Interviewer: What surface does this nanobody cover?

Designer: A largely hydrophobic patch of helices and loops, flanked by arginines, on a TraR/DksA family transcriptional regulator from Pseudonocardia. All structures and effects on binding here are computed predictions, not measurements.

Interviewer: The target reads: MPVTTHRPPPQRPGRRPGRRPGRREPDPPQLAGLRAALQAERRFRVEQLAVPPSAAVDPDGTALAEVRAAVLDGARRALTDIDDALAAMRQGRYTRCRGCAGPIPWVLLQAIPRTRLCPACQATAVDDAR

The starting binder, numbered sequentially rather than by an antibody scheme, reads: QVQLQESGGGLVQAGGSLRLSCAASGSTSRIVLMGWYRQAPGKQRELVAAITGSDIAEYANSVKGRFTISRDNAANTVYLQMNSLKPEDTAVYYCNVFLLDGGGDYDAYWGQGTQVTVSS

The predicted pose of the binder on its target:
Amino acid sequence: MPVTTHRPPPQRPGRRPGRRPGRREPDPPQLAGLRAALQAERRFRVEQLAVPPSAAVDPDGTALAEVRAAVLDGARRALTDIDDALAAMRQGRYTRCRGCAGPIPWVLLQAIPRTRLCPACQATAVDDAR
Amino acid sequence: QVQLQESGGGLVQAGGSLRLSCAASGSTSRIVLMGWYRQAPGKQRELVAAITGSDIAEYANSVKGRFTISRDNAANTVYLQMNSLKPEDTAVYYCNVFLLDGGGDYDAYWGQGTQVTVSS
């Protein structure tokens, strides 16, 4: 799965900062790179879900079936997040947390492009999912 | 599983300095982001600084130029050097790490927090 990691350039004299002081918003080329990474991961996950079960595993392969089910569940969850992230990009809300509407750290978006929650809301979502 | 141990907080006069440390232990090879957040009474937890494994760093505007985040990959430790401290920096400071698992999911881990108090 290709995930494009983009290193932002150093701040330099004469460069215009992003639209909001203090936090770097992705510029149009960075956003296009993240969109391409999301689209590539989307294709990979769709292909992952399209692979039929191996006949060699079916009769008695409970442990292999459990591993395969977990992989497919992960792919489905990733697709949900990817599609939400792509929609957020089209709507101009990609950098905003789905839980609190506050900013998602841009270095987090670079590391995990399909992230939809800031770190604080991610901790809350894990607790609530129990 | 990752466990975080924070240290370095305390009481300091305005204009002073503190250095926070956060050591990560456990399954640390999948850490993609480490950082510091703070929460003052009655306020939401906010980003202070975060750093990737490639040393790309981000800072809140209120601390840029005064705070420096760094990491020691060999010790799985992240540091926050806080200079020119102001009373408005008073908060509980939390260490945070993100791991990316093999299925593409991610998990966040938090430290228990360390108090920083800056008196005027």
């Amino acid at each position: 799965m290709p995930v494009t990691t983009h290193r932002p350039p150093p701040q330099r004299p004469g460069r215009r900062p992003g639209r909001r002081p203090g936090r770097r918003e992705p510029d149009p080329p960075q956003l296009a790179g993240l969109r391409a990474a999301l689209q590539a991961e989307r294709r990979f996950r769709v292909e992952q879900l399209a692979v039929p079960p191996s006949a060699a595993v079916d009769p008695d392969g409970t442990a292999l079936a459990e591993v395969r089910a977990a992989v497919l569940d992960g792919a489905r969850r990733a697709l949900t997040d990817i599609d939400d992230a792509l929609a957020a990009m089209r709507q101009g809300r990609y950098t905003r947390c789905r839980g609190c509407a506050g900013p998602i750290p841009w270095v987090l978006l670079q590391a995990i492009p399909r992230t939809r929650l800031c770190p604080a809301c991610q901790a809350t979502a894990v607790d609530d999912a129990r | 599983q990752v466990q975080l141990q924070e240290s370095g907080g305390g009481l300091v006069q305005a204009g002073g300095s503190l250095r926070l440390s956060c050591a990560a232990s456990g399954s640390t090879s999948r850490i993609v982001l480490m950082g510091w957040y703070r929460q003052a009474p009655g306020k939401q937890r906010e980003l202070v600084a975060a750093i990737t494994g490639s040393d790309i760093a981000e800072y809140a505007n209120s601390v840029k130029g005064r705070f420096t985040i760094s990491r020691d990959n060999a010790a799985n430790t992240v540091y926050l050097q806080m200079n020119s401290l102001k009373p408005e920096d008073t908060a509980v400071y939390y260490c945070n790490v993100f791991l990316l698992d093999g299925g593409g999911d991610y998990d966040a881990y938090w430290g228990q927090g360390t108090q920083v108090t800056v008196s005027s």

Each step alters the template, the best design so far. Binder Phe98, in CDR3, rests against target Leu108, Ile112 and Pro119. F98Y: keep or toss?

Designer: Keep; predicted binding improves. Tyr98 retains all those partners, so the contacts don't explain why the added hydroxyl helps.

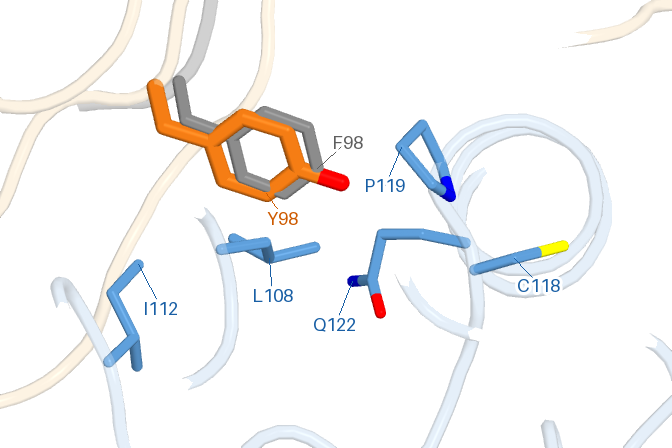
F98Y beside target Leu108, Ile112 and Pro119, with the old side chain gray, the new orange and target residues blue. The close-ups each come from a single predicted structure, whose polar contacts are dashed; the text counts only contacts that most of the models share.

Interviewer: Does binding rise after L33F+E58R+Y98M+G104S? Binder Leu33 touches target Val107 and Leu108, beside Tyr98's patch. Glu58 hydrogen-bonds to the target's Trp106 and Val107 backbone, and Gly104's backbone to target Arg114.

Designer: No, predicted binding falls sharply, with no reliable placement of the binder. Arginine cannot accept backbone hydrogen bonds as glutamate does, but any of these substitutions could contribute.

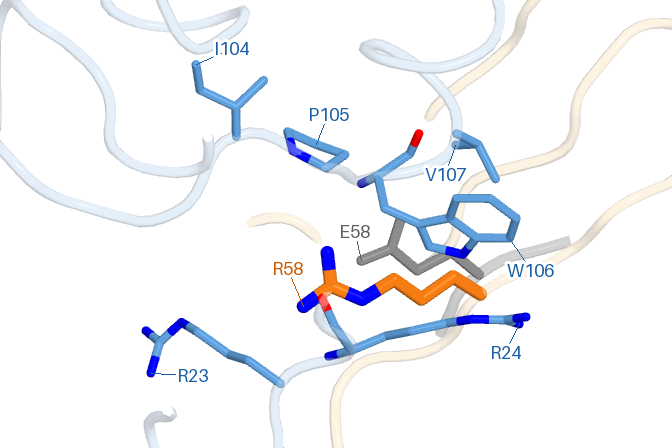
E58R overlaid on the template's pose, near target Arg23, Trp106 and Val107.

Interviewer: How would V32L+L33V+A50Y+L100Y fare? Binder Val32 contacts target Ala111 and Ile112, and Leu33 target Val107 and Leu108. Ala50 grazes that valine, while Leu100 has no steady partner.

Designer: Likely far worse than the template, and no convincing complex emerges. Reshaping side chains against this helix may spoil a close fit.

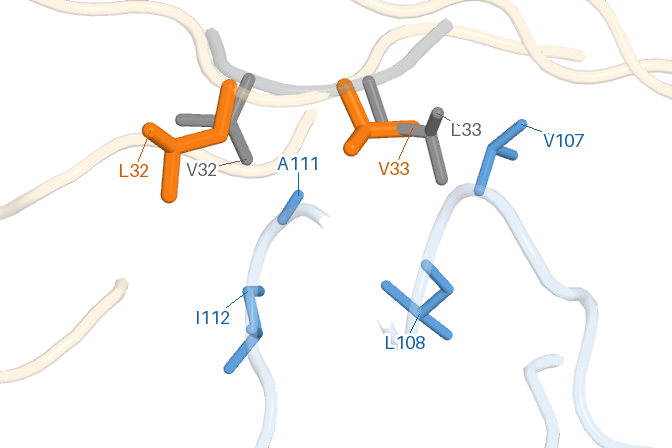
L33V+V32L with target Val107, Leu108, Ala111 and Ile112.

Interviewer: Binder Ile56 leans on target Trp106, whose backbone Glu58 holds. After I56E+E58R, is binding tighter or weaker?

Designer: Much weaker, the prediction suggests, with no settled pose. Arg58 would plausibly forfeit the backbone bonds and repel target Arg23, though its effect isn't separated from Glu56's.

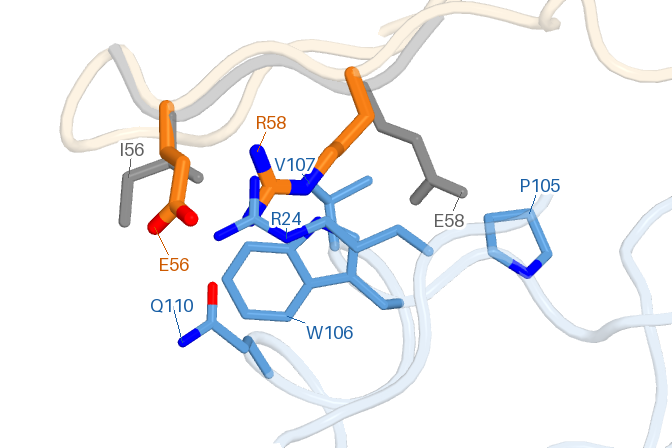
E58R+I56E overlaid on the template's pose, near target Arg24, Trp106 and Val107.

Interviewer: Binder Asp105 forms a salt bridge with target Arg77. D105E: keep or toss?

Designer: Either; predicted binding is about the same, and the template stays. Glutamate makes the same bridge, so its extra length seems tolerated.

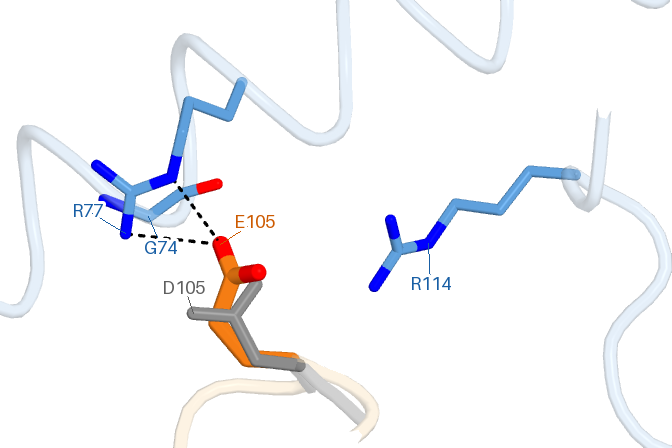
D105E with target Gly74, Arg77 and Arg114.

Interviewer: Does binding rise after I56V+A108Q? Binder Ile56 contacts target Trp106, and Ala108 has no lasting contact.

Designer: Yes, it is predicted to rise, making this the template. Gln108 hydrogen-bonds to the backbone of target Pro119 and Ala123 and lies against Pro119 and Gln122. Val56 only brushes the target, and binder Gly103 loses a backbone bond to target Arg45. Glutamine's reach probably helps, but neither substitution is tested alone.

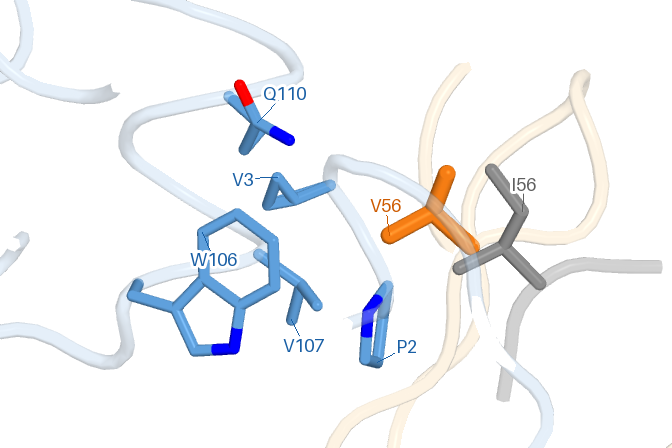
I56V with target Trp106, Val107 and Gln110.

Interviewer: How would T28G+A57T+D105E+Y106A fare? Binder Thr28 has no steady partner, Ala57 grazes target Val107, Asp105 pairs with target Arg77, and Tyr106 covers target Ile112 and Arg114.

Designer: Likely on par with the template, which stays. The salt bridge persists, Ala106 still meets target Ile112, and binder Leu100 joins it, perhaps compensating for the missing ring.

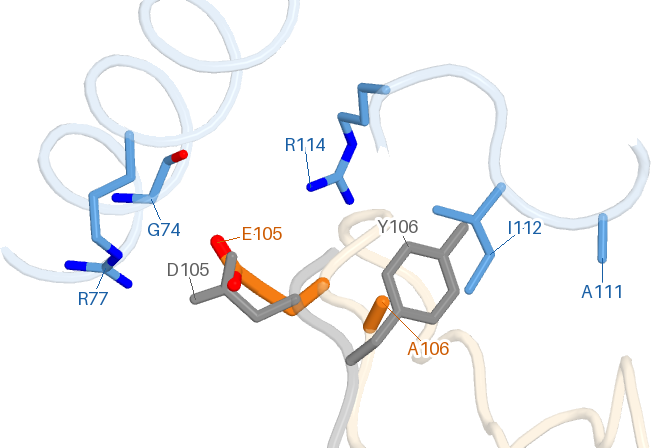
Y106A+D105E with target Arg77, Ile112 and Arg114.

Interviewer: V56I+A57T+D105N+Y106S revisits three of those positions, plus binder Val56, which skims target Trp106, Val107 and Gln110. Tighter or weaker?

Designer: Apparently neither; modelled binding looks unchanged, so the template stands. The salt bridge goes, and Asn105 and Ser106 touch only lightly. Binder Tyr98 gains a hydrogen bond to target Gln122, and Leu100 meets target Ile112, possibly offsetting those losses.

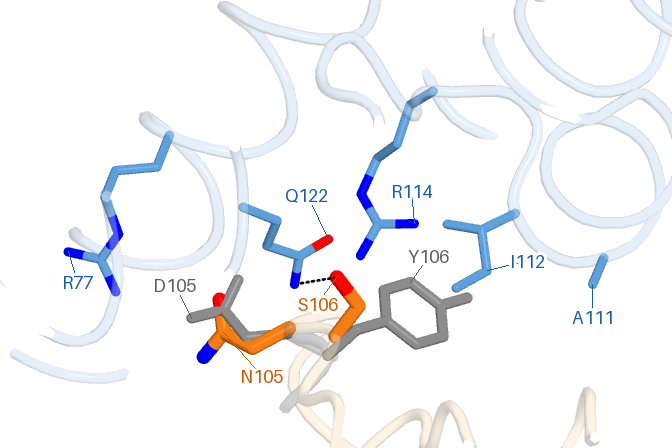
Y106S+D105N with target Arg77, Ile112 and Arg114.

Interviewer: E58Q+N96G+G104L+Y106W: keep or toss? Binder Glu58 grips the target backbone, Asn96 grazes target Pro119, and Gly104 and Tyr106 both engage target Arg114.

Designer: Toss; predicted binding worsens greatly, leaving no dependable pose. Losing Glu58's charge or Gly104's backbone freedom could be responsible, but neither is isolated.

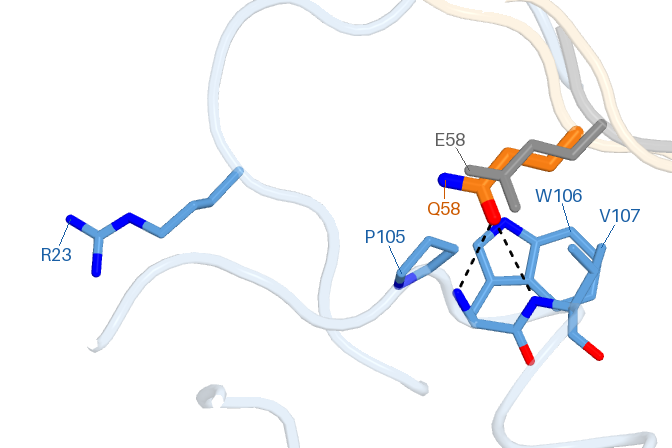
E58Q with target Arg23, Pro105, Trp106 and Val107.

Interviewer: Does binding rise after Y98L+G104R+D105E+Y106W? Binder Tyr98 spans target Leu108, Ile112 and Pro119, while the other three between them engage target Arg77, Ile112 and Arg114.

Designer: No, it is predicted to fall steeply, and the binder shifts. Binder Trp106 packs broadly and Glu105 pairs with target Arg114, yet Leu98 and Val32 lose target Ile112, and Arg104 approaches target Arg45. Repulsion and lost packing may outweigh the new contacts.

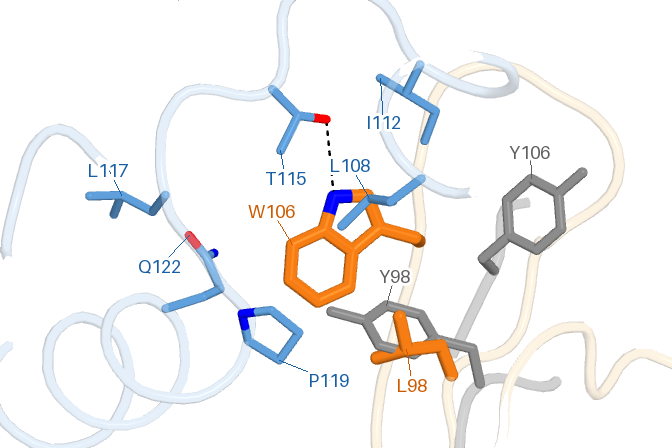
Y106W+Y98L near target Leu108, Ile112 and Pro119, with the old binder overlaid on the new pose.

Interviewer: How would L33E+Y98S fare? Together, binder Leu33 and Tyr98 cover target Val107, Leu108, Ile112 and Pro119.

Designer: Likely far worse than the template, with no trustworthy binding arrangement. A charge and a small polar side chain presumably make poor partners for this greasy patch.

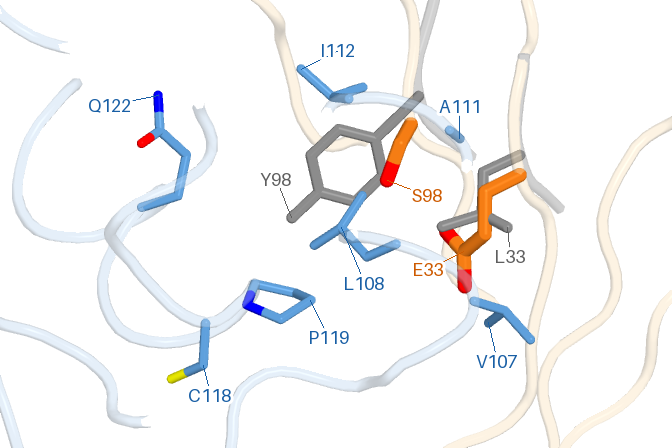
Y98S+L33E with target Val107, Leu108, Ile112 and Pro119.

Interviewer: Binder Ile31 lacks a steady contact, and Gly103 just reaches target Arg45. After I31P+G103L, is binding tighter or weaker?

Designer: Tighter, by prediction, so both enter the template. Leu103 settles against target Val71, and binder Tyr98 hydrogen-bonds to target Gln122. The added hydrophobic contact is a plausible cause, though Pro31 might help by stiffening CDR1 without engaging the target.

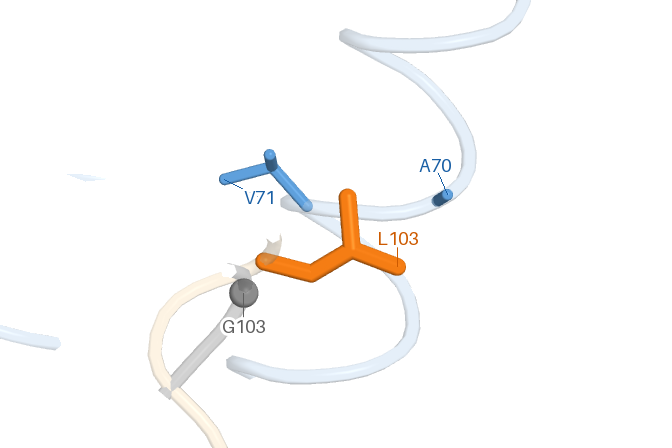
G103L with target Ala70 and Val71.

Interviewer: A50I+T52F+E58I+D105L: keep or toss? Binder Ala50, Thr52 and Glu58 gather around target Val107, and Asp105 now bridges target Arg77 and Arg114.

Designer: Toss; expected binding is far worse. Each new side chain finds something to touch, but the pose moves, Glu58's backbone bonds and Asp105's bridges vanish, and binder Leu33 leaves target Val107 and Leu108. Hydrophobic bulk seems a poor replacement for those anchors.

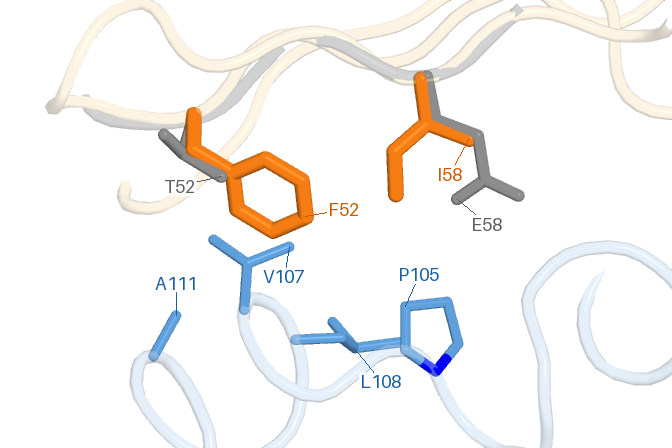
E58I+T52F near target Pro105, Val107 and Leu108, with the old binder overlaid on the new pose.

Interviewer: Does binding rise after N96W+G104Q? Binder Asn96 brushes target Pro119, and Gly104's backbone now bonds to target Arg45.

Designer: No, computed binding drops sharply. Trp96 presses on target Pro119, but Gln104 has no stable partner and binder Val32 loses target Ile112. The loop may need glycine's flexibility, or tryptophan may crowd the interface.

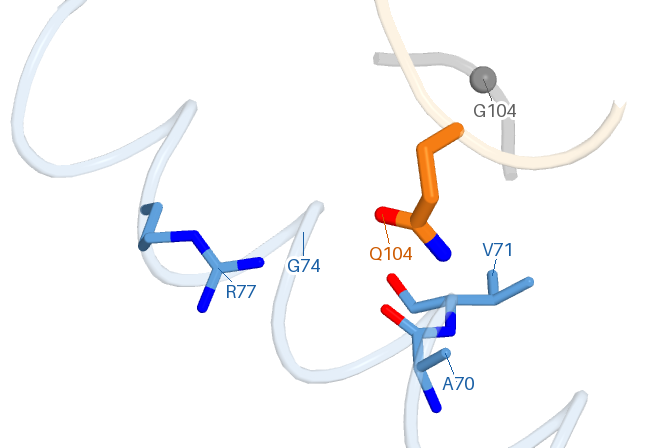
G104Q with target Ala70, Val71, Gly74 and Arg77.

Interviewer: How would L99P+D105E+Y106P+D107H fare? Binder Leu99 and Asp107 lack steady partners, Asp105 bridges target Arg77 and Arg114, and Tyr106 meets target Ile112 and Arg114.

Designer: Likely better than the template, which it replaces. Glu105 bridges target Arg45 and Arg114, and Pro106 keeps target Ile112. Binder Tyr98 gains packing against target Gln122, and Gln108 a bond to target Ala123's backbone, while Gly104 loses its bond to target Arg45. Pro99 and His107 make no lasting contact. The prolines may preshape CDR3, though no single substitution can take the credit.

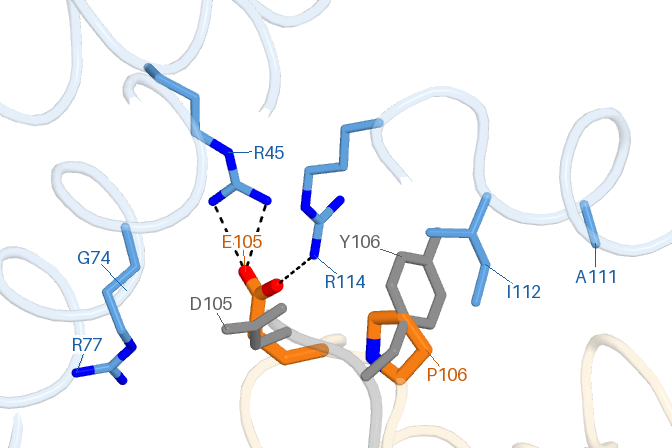
D105E+Y106P with target Arg45, Arg77, Ile112 and Arg114.

Interviewer: Which design comes out best overall?

Designer: That one, predicted to bind far better than the start. It carries I31P+I56V+F98Y+L99P+G103L+D105E+Y106P+D107H+A108Q and reads: QVQLQESGGGLVQAGGSLRLSCAASGSTSRPVLMGWYRQAPGKQRELVAAITGSDVAEYANSVKGRFTISRDNAANTVYLQMNSLKPEDTAVYYCNVYPLDGLGEPHQYWGQGTQVTVSS

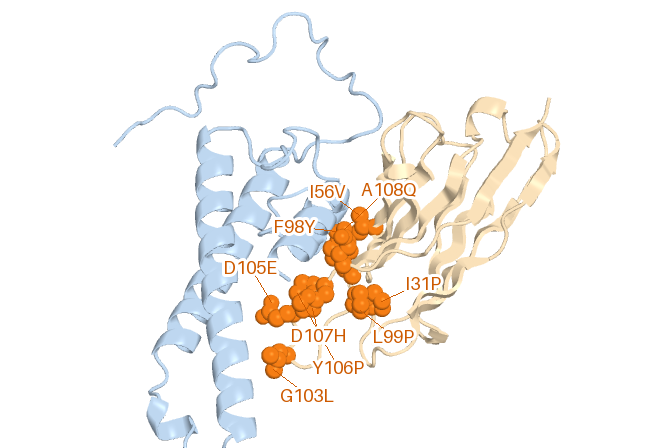
The final complex, with the target pale blue, the binder pale orange and side chains that differ from the start as orange spheres.

Interviewer: So what does this target want from a binder?

Designer: The predictions favor hydrophobic Val32 and Leu33 and aromatic Tyr98 over target Val107, Leu108 and Ile112, with binder Tyr37 and Trp110 against target Pro119. At the edges, they favor an acidic Glu58, holding the target backbone and Arg23, and a hydrogen-bonding Gln108. In CDR3, Leu103 suits target Ala70 and Val71, and Glu105 suits the nearby arginines, although binder positions 105 and 106 tolerate several side chains.

They disfavor designs that replace binder Glu58, Leu33 or Gly104, or remove the ring at position 98. Those warnings all come from combined substitutions, so each position's share remains uncertain.